# Edits to a minibinder against a Bacillota nucleotide kinase

The target was a nucleotide kinase from Bacillota.

Target sequence: MKPLIFLNGPMGVGKSTVATILQQKFDRCAYLDGDWCYQVHPFRVTEESKALIIHNIAHLLDGYLRSPDVDLILFSWVMNKREIRNAVLSRMTERGKCLFVTLTASEETLRERFQKDIAAGLRTQDGFERALSYLPDYQADFGGLKLITDGRSPEECAETILNYIVSHRED

Starting binder sequence: MVLKFKLSDNVRIKAIRLAGKQFFLVRIKIGDKKYYQFVIQEESPEKITLEIVKEAYEEKIKKGINPQIVEE

The two are predicted to dock like this:
């Protein structure tokens, strides 16, 4: 079965940067950011928008799993509750070898990264407040690899995840 | 194709091909059924010597990329 990597973590932790670096270490590696599945203005976090996003995510992941052009899939999203991940999995009709990775950071590190992004016009204060409100949920055990990103470069994080993926190939 | 071999009594290597790339999963024995485990990307198995394994291990430690400890 094709590896399907769930890259979880709060907003501002560096998921997309790490995923993009990691993607370049493979051929025929797809990357899906869950946020691409909801490009709606204005942005809203409601039960209806979550349901739409999960539907679209599952559809695209199924497409990558079916395609002979894709051998490995990276999927990044904020999945601060296990039921979010489970909802994606339950809507999928294709089967991947799922590996779970959670990127975390201390509140201090997340603040620093987020304020830098806000100053650069890449993120909003409302987004930061939402990221902080979700951060306590990442103390829970999501299984798989938990990667504390404090003091680590995106390249180092990507290499740690690469080692995890390859070591769980088991063939 | 999966290739398994030993470089020494304490170092075992498994070749893994994933998404068009060749990797070598390295296990270095540290105790009874306990191993340090890490990965080297390399296409040619003949280039994987004990010296290269030691250099890769030291480089990963220097970068803060600690090898996993695994049990069999």
């Amino acid at each position: 079965m094709k590896p399907l990597i769930f890259l979880n973590g709060p907003m501002g932790v560096g998921k997309s940067t790490v995923a993009t670096i990691l993607q370049q270490k493979f051929d025929r590696c797809a990357y899906l950011d869950g946020d691409w599945c909801y490009q709606v203005h204005p942005f809203r976090v409601t039960e209806e928008s979550k349901a739409l996003i999960i539907h679209n995510i599952a559809h695209l992941l199924d497409g990558y799993l079916r395609s002979p052009d894709v051998d490995l899939i990276l999927f990044s999203w904020v999945m601060n509750k296990r039921e979010i991940r489970n909802a994606v999995l339950s809507r999928m009709t294709e089967r991947g070898k799922c590996l779970f990775v959670t990127l975390t950071a201390s509140e201090e590190t997340l603040r620093e990264r987020f304020q830098k992004d806000i100053a650069a016009g890449l993120r909003t204060q409302d987004g930061f407040e939402r990221a902080l409100s979700y951060l306590p949920d990442y103390q829970a055990d999501f299984g798989g690899l938990k990667l504390i990103t404090d003091g680590r470069s995106p390249e180092e994080c990507a290499e740690t995840i690469l080692n995890y993926i390859v070591s769980h190939r088991e063939d | 194709m999966v290739l398994k071999f030993k470089l020494s009594d304490n170092v075992r290597i498994k070749a893994i091909r994933l998404a068009g790339k060749q990797f070598f999963l390295v296990r270095i024995k540290i105790g009874d059924k306990k191993y340090y485990q890490f990965v080297i990307q390399e296409e040619s198995p003949e280039k994987i010597t004990l010296e290269i394994v030691k250099e890769a291990y030291e480089e990963k430690i220097k970068k803060g990329i600690n090898p996993q400890i695994v049990e069999e």

All structures and binding outcomes described here were computed, and none was measured.

## Design 1: K21Y+K63L

Binder Lys21, in strand 3, lay against target Phe26 and formed a salt bridge with target Asp27. Lys63, in the binder's helix, only grazed target Glu156. With tyrosine and leucine in their places, predicted binding was greatly reduced, and the starting binder remained the parent sequence.

The variant could not be placed reliably on the target, so its contacts were unknown. Both edits removed a positive charge near an acidic target residue. Losing the Asp27 salt bridge was a plausible cause, although the edits were not separated.

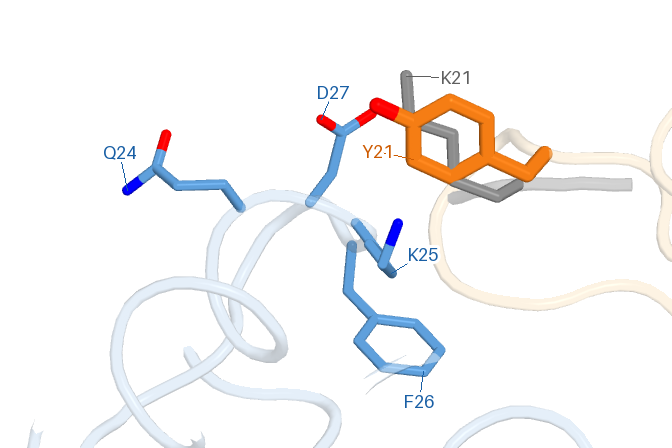
K21Y near target Gln24, Lys25, Phe26 and Asp27, with the variant overlaid on the earlier pose and the old side chain in gray, the new one in orange and target residues in blue. Here and below, any dashes link polar atoms that lie close in one sampled model; the description keeps to bonds found in a majority of the models.

## Design 2: V2S+N66R

Both edits fell in binder loops, where Val2 rested against target Asp171 and Asn66 made no persistent contact. Predicted affinity increased substantially, and this design became the parent sequence.

Arg66 formed a salt bridge and a backbone hydrogen bond with target Glu156 and a hydrogen bond to the backbone of target Gly151, despite lying near the like charge of target Arg152. Ser2 had no stable partner. Elsewhere, binder Leu25 gained contact with target Val166, and binder Gln37 met target Asn163 and hydrogen-bonded to it. A long cationic side chain reaching an acidic helix was the likelier source of the gain, though Ser2 may have contributed.

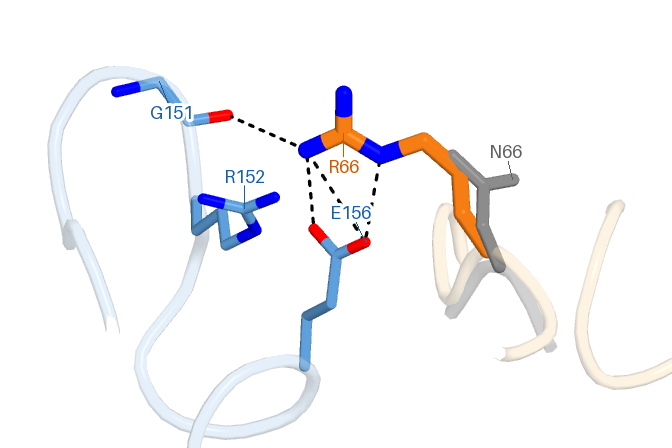
N66R near target Gly151, Arg152 and Glu156, with the earlier binder overlaid on the new pose.

## Design 3: F38Y+R66M

Binder Phe38, in strand 4, made marginal contact with target Asn163, while Arg66 held its polar links to target Gly151 and Glu156. The pair of edits was predicted to be strongly deleterious and was not retained.

Tyr38 stayed as peripheral as phenylalanine had been, and Met66 merely brushed Glu156. Binder Gln37 also lost its hydrogen bonds to Asn163, and binder Leu25 lost contact with target Val166. Methionine is long but uncharged, so the result suggested that length alone could not replace the arginine's salt bridge.

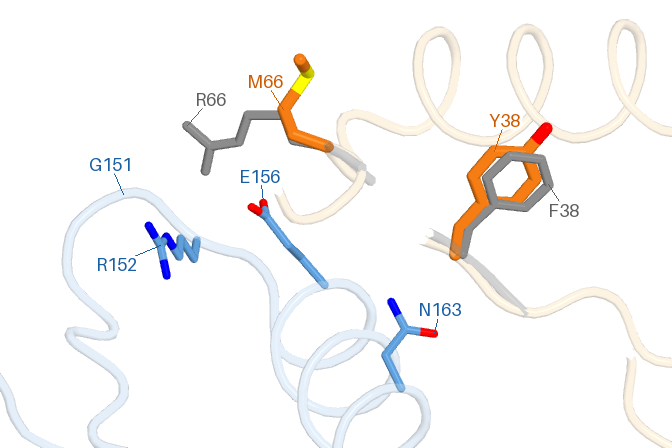
R66M and F38Y with target Gly151, Arg152, Glu156 and Asn163.

## Design 4: I16V+Q68L

Binder Ile16, in strand 2, sat against target Val166 and Arg169. Gln68, in strand 5, hydrogen-bonded to target Thr160 and contacted target Asn163. These edits were expected to enhance affinity, and both were carried into the new parent sequence.

The smaller Val16 kept the contacts of isoleucine. Leu68 stayed against Asn163 without the Thr160 bond, and binder Lys14 gained a hydrogen bond to the backbone of Arg169. The Thr160 bond therefore appeared dispensable, perhaps because an exposed polar group can bond to water almost as well. Neither edit could be credited alone.

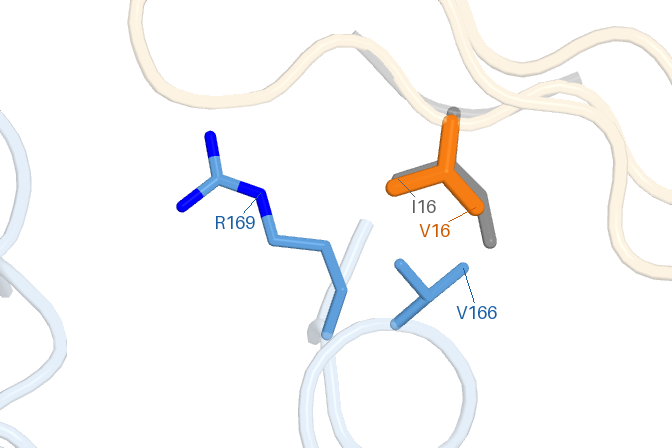
I16V beside target Val166 and Arg169.

## Design 5: K21S+L25P+G64P

In binder strand 3, Lys21 engaged target Phe26 and Asp27, and Leu25 covered target Val166 and Ser167. Gly64, in a binder loop, lay at the edge of target Glu156. Predicted affinity decreased sharply, leaving the parent sequence as it was.

No dependable binding mode emerged. Serine is too short and lacks the charge to replace the lysine, proline removes a backbone hydrogen-bond donor from a strand, and proline cannot adopt many conformations open to glycine. Any of these could have been responsible.

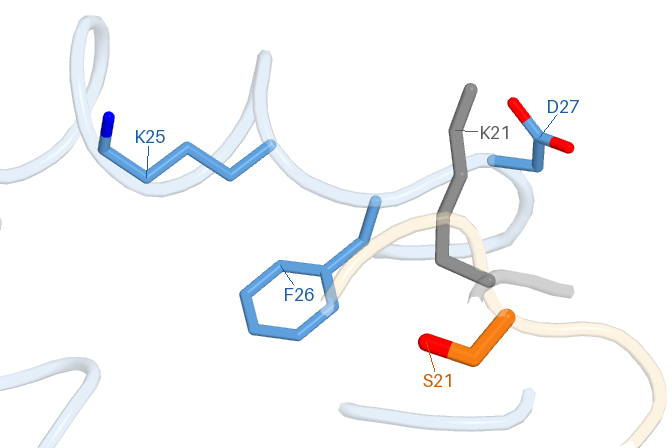
K21S near target Lys25, Phe26 and Asp27, with the variant overlaid on the earlier pose.

## Design 6: F23N+I65V

Binder Phe23, in strand 3, lay on a hydrophobic patch formed by target Phe26, Leu162 and Val166. The binder loop residue Ile65 leaned on target Glu156 and Glu159. This combination was predicted to impair binding severely and was discarded.

The position of the binder again became uncertain. A small polar amide would cover the patch poorly, making F23N a likelier cause than the conservative shortening at position 65.

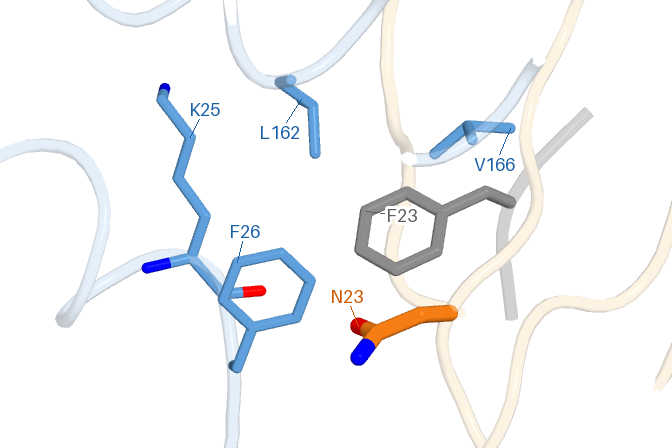
F23N near target Lys25, Phe26, Leu162 and Val166, with the variant overlaid on the earlier pose.

## Design 7: R17P+K33G+L68P

Binder Arg17, in strand 2, only skimmed target Arg169, and the loop residue Lys33 had no regular target partner. Leu68 contacted target Asn163. Predicted binding was reduced, and the parent sequence was kept.

Pro17, Gly33 and Pro68 reproduced the contact pattern of the old residues, although binder Ser2 lost a hydrogen bond to target Asp171 that it had made in the parent sequence. The contacts explained little, and altered backbone preferences may have mattered more.

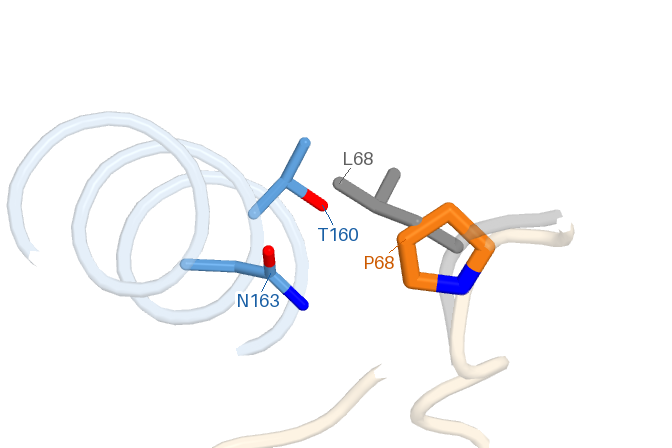
L68P with target Thr160 and Asn163.

## Design 8: R17Y+I65N

Binder Arg17 lay at the fringe of target Arg169, whereas Ile65 spanned target Glu156 and Glu159. The edits were expected to reduce affinity and were not adopted.

Tyr17 remained marginal, and Asn65 reached only Glu156. Binder Arg66 came against target Arg152, and binder Lys14 lost its bond to the Arg169 backbone. Isoleucine may have been better suited to lying along the aliphatic stems of the glutamates than the polar asparagine.

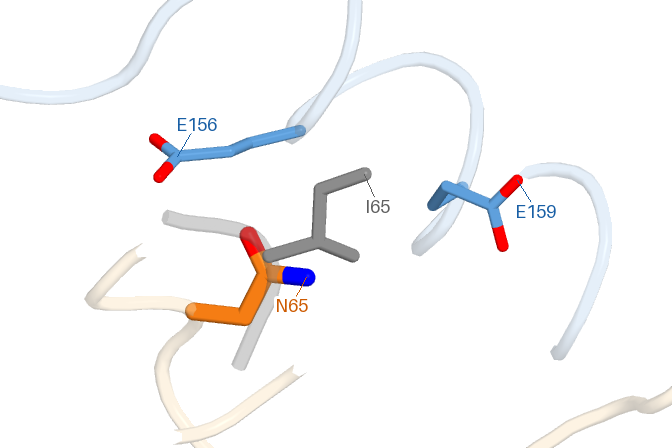
I65N beside target Glu156 and Glu159.

## Design 9: K14H+L25S+F38Q

Binder Lys14, in strand 2, hydrogen-bonded to the backbone of target Arg169. Leu25 lay over target Val166 and Ser167, and Phe38 was peripheral to target Asn163. Predicted affinity decreased, so none of the edits was kept.

His14 made no lasting contact, Ser25 only grazed Val166, and Gln38 stayed peripheral. Binder Gln37 lost its backbone hydrogen bond with Asn163 but bonded to Ser167. Binder Lys60 settled against target Glu159, and binder Arg66 regained a bond to the target Gly151 backbone that the parent sequence lacked. These gains apparently failed to offset the losses, which included nonpolar cover over Val166.

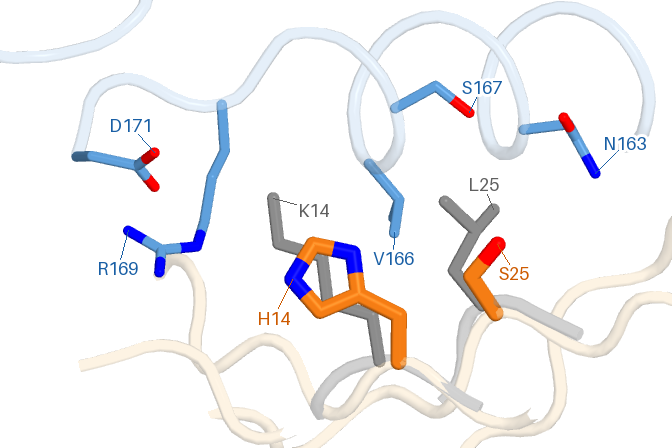
L25S and K14H with target Asn163, Val166, Ser167, Arg169 and Asp171.

## Design 10: F38M+R66L

Binder Phe38 had little contact with target Asn163, while Arg66 formed a salt bridge with target Glu156 close to target Arg152. The changes were predicted to be deleterious, and the parent sequence stood.

Met38 was also marginal. Leu66 lay against Arg152 and made a backbone hydrogen bond to target Thr160, and binder Leu68 reached target Tyr164. However, the Glu156 interactions disappeared, as did the contacts of binder Lys14, Leu25 and Val39 with target Arg169, Val166 and Leu162, respectively. As with methionine, relief from the nearby positive charge seemed not to repay the lost salt bridge.

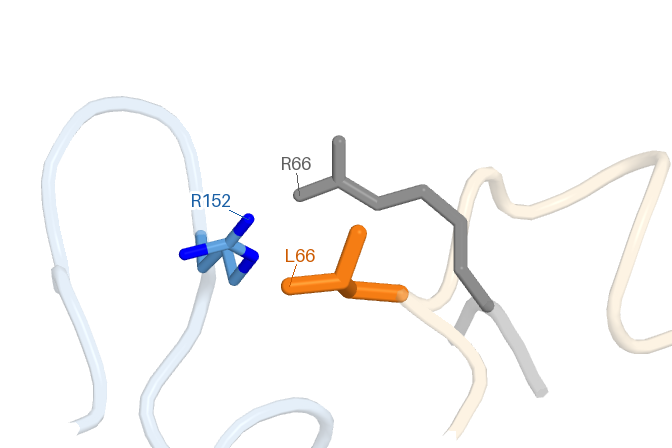
R66L beside target Arg152, with the earlier binder overlaid on the new pose.

## Design 11: A19G+K60Y

Ala19, in a binder loop, touched target Phe26 and shared a backbone hydrogen bond with target Asp27. Lys60, in the binder's helix, formed a salt bridge with target Glu159. A large decrease in predicted affinity followed, and the edits were dropped.

Gly19 kept the backbone bond but lost the Phe26 contact. Tyr60 lay against Glu159 without a charge to pair with it, and binder Val39 lost contact with target Leu162. The missing methyl group, a more flexible loop and the broken salt bridge could each have contributed.

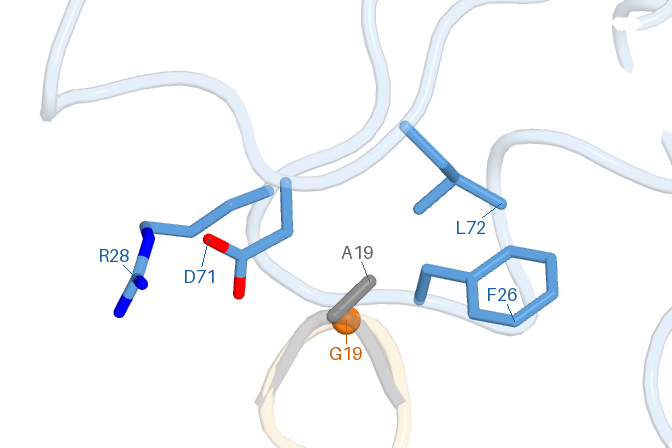
A19G with target Phe26, Arg28, Asp71 and Leu72.

## Design 12: S2V+R17P+R27K

Binder Ser2 touched and hydrogen-bonded to target Asp171, Arg17 was marginal to target Arg169, and Arg27, in strand 3, had no consistent target contact. Predicted binding was greatly reduced, and the parent sequence was retained.

No reliable complex was obtained. Valine could not supply the serine's side-chain hydrogen bond, but the starting binder had adopted a defined pose with Val2. The contacts did not account for so large an effect.

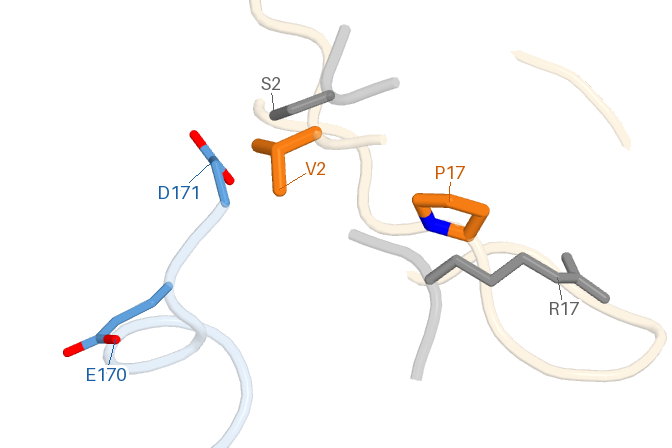
S2V and R17P near target Glu170 and Asp171, with the variant overlaid on the earlier pose.

## Design 13: F23Y+F38M+R66L

This design combined the edits of design 10, at the peripheral Phe38 and the salt-bridging Arg66, with a change to binder Phe23, which covered target Phe26, Leu162 and Val166. It was predicted to impair binding strongly and was set aside.

Tyr23 kept those contacts and added a hydrogen bond to the backbone of target Lys25. Met38 remained marginal, and Leu66 again lay against target Arg152. Binder Gln37 and Leu68 gained contacts with target Ser167 and Tyr164, but binder Ser2 and Lys14 lost their hydrogen bonds, and binder Lys21 lost its salt bridge to target Asp27. The decline exceeded that of design 10, suggesting that the added hydroxyl was itself costly, perhaps by shifting the strand.

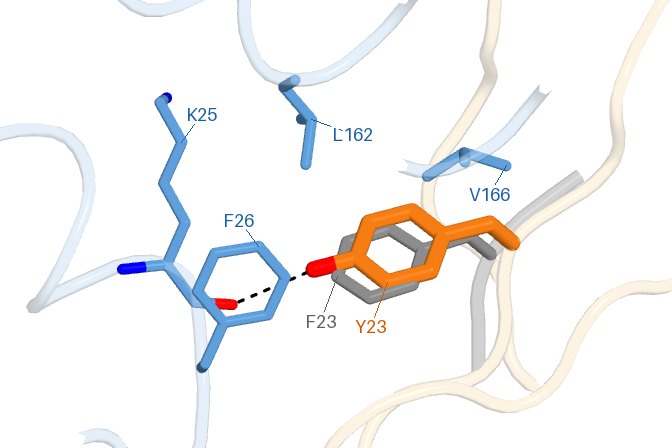
F23Y with target Lys25, Phe26, Leu162 and Val166.

## Design 14: K21Y+Q37N

Binder Lys21 contacted target Phe26 and paired with target Asp27. Gln37, in strand 4, lay against target Asn163 and hydrogen-bonded to it. These edits were expected to reduce affinity markedly and were not carried forward.

Tyr21 contacted target Phe26 and Asp71 and hydrogen-bonded to Asp71 and the backbones of target Asp27 and Arg28. The shorter Asn37 scarcely reached Asn163. Neighboring contacts shifted, with binder Leu18 exchanging target Leu72 for Ile165, while binder Ser2 and Lys14 lost their hydrogen bonds. The tyrosine's new interactions apparently did not compensate for losing the salt bridge and the Asn163 bonds.

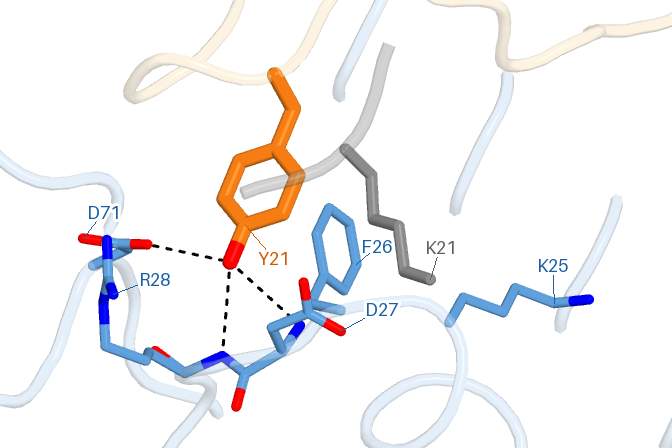
K21Y with target Lys25, Phe26, Asp27, Arg28 and Asp71.

## Design 15: D9E+R17P+Q22L

Binder Asp9, in a loop, and Gln22, in strand 3, had no sustained target contact, and Arg17 only grazed target Arg169. Predicted binding was improved, and all of these edits were kept.

Glu9 and Leu22 did not engage the target, Pro17 stayed marginal, and binder Ser2 and Lys14 lost their hydrogen bonds. The contacts did not explain the gain, which may have arisen within the binder's fold. Pro17 was tolerated here, so it was unlikely to be the sole cause of the declines in designs 7 and 12.

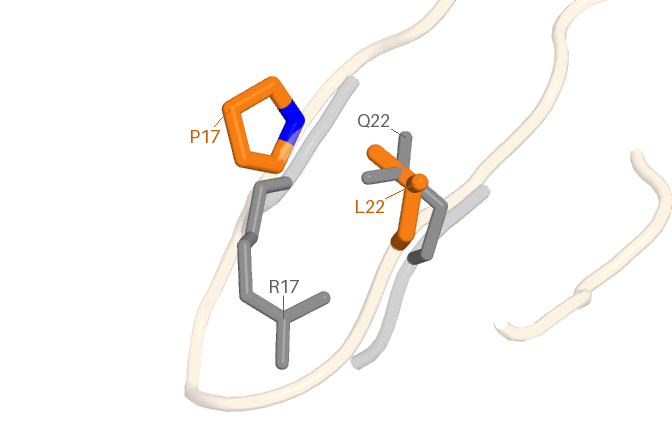
R17P and Q22L, with no target residue close enough to be drawn.

## Final design

Design 15 was the best overall and carried V2S+D9E+I16V+R17P+Q22L+N66R+Q68L. Its interface was modelled with confidence, and its predicted binding was greatly improved over that of the starting binder.

Final binder sequence: MSLKFKLSENVRIKAVPLAGKLFFLVRIKIGDKKYYQFVIQEESPEKITLEIVKEAYEEKIKKGIRPLIVEE

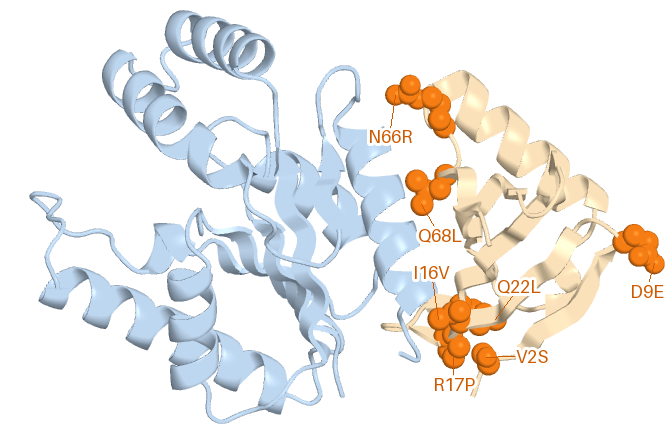
The final complex, with the target in pale blue, the binder in pale orange and side chains that differ from the start as orange spheres.

## What the predictions favored at this target

The predictions favored a nonpolar center, with binder Phe23 over target Phe26, Leu162 and Val166. It was flanked by aliphatic side chains: valine at binder position 16, leucine at 18, alanine at 19, leucine at 25 and valine at 39. Leu18, which reached target Pro3, Phe26, Leu72 and Arg169, and Val39 were never varied, so their value was inferred from contacts alone.

Around this center, the favored designs placed long cationic side chains against target carboxylates: binder Lys21 at Asp27, Lys60 at Glu159 and Arg66 at Glu156. Binder Gln37 had the reach to hydrogen-bond to target Asn163, Leu68 lay against the same residue, and Ile65 covered target Glu156 and Glu159. The hydrogen bonds from binder Ser2 and Lys14 appeared dispensable.

Because edits always came in groups, most of these preferences were inferences. Every design that removed one of the three salt-bridging charges, added polarity at position 23, or shortened the side chain at 19, 25, 37 or 65 had lower predicted affinity. The predictions thus favored avoiding such changes, even where the replacement offered new hydrogen bonds.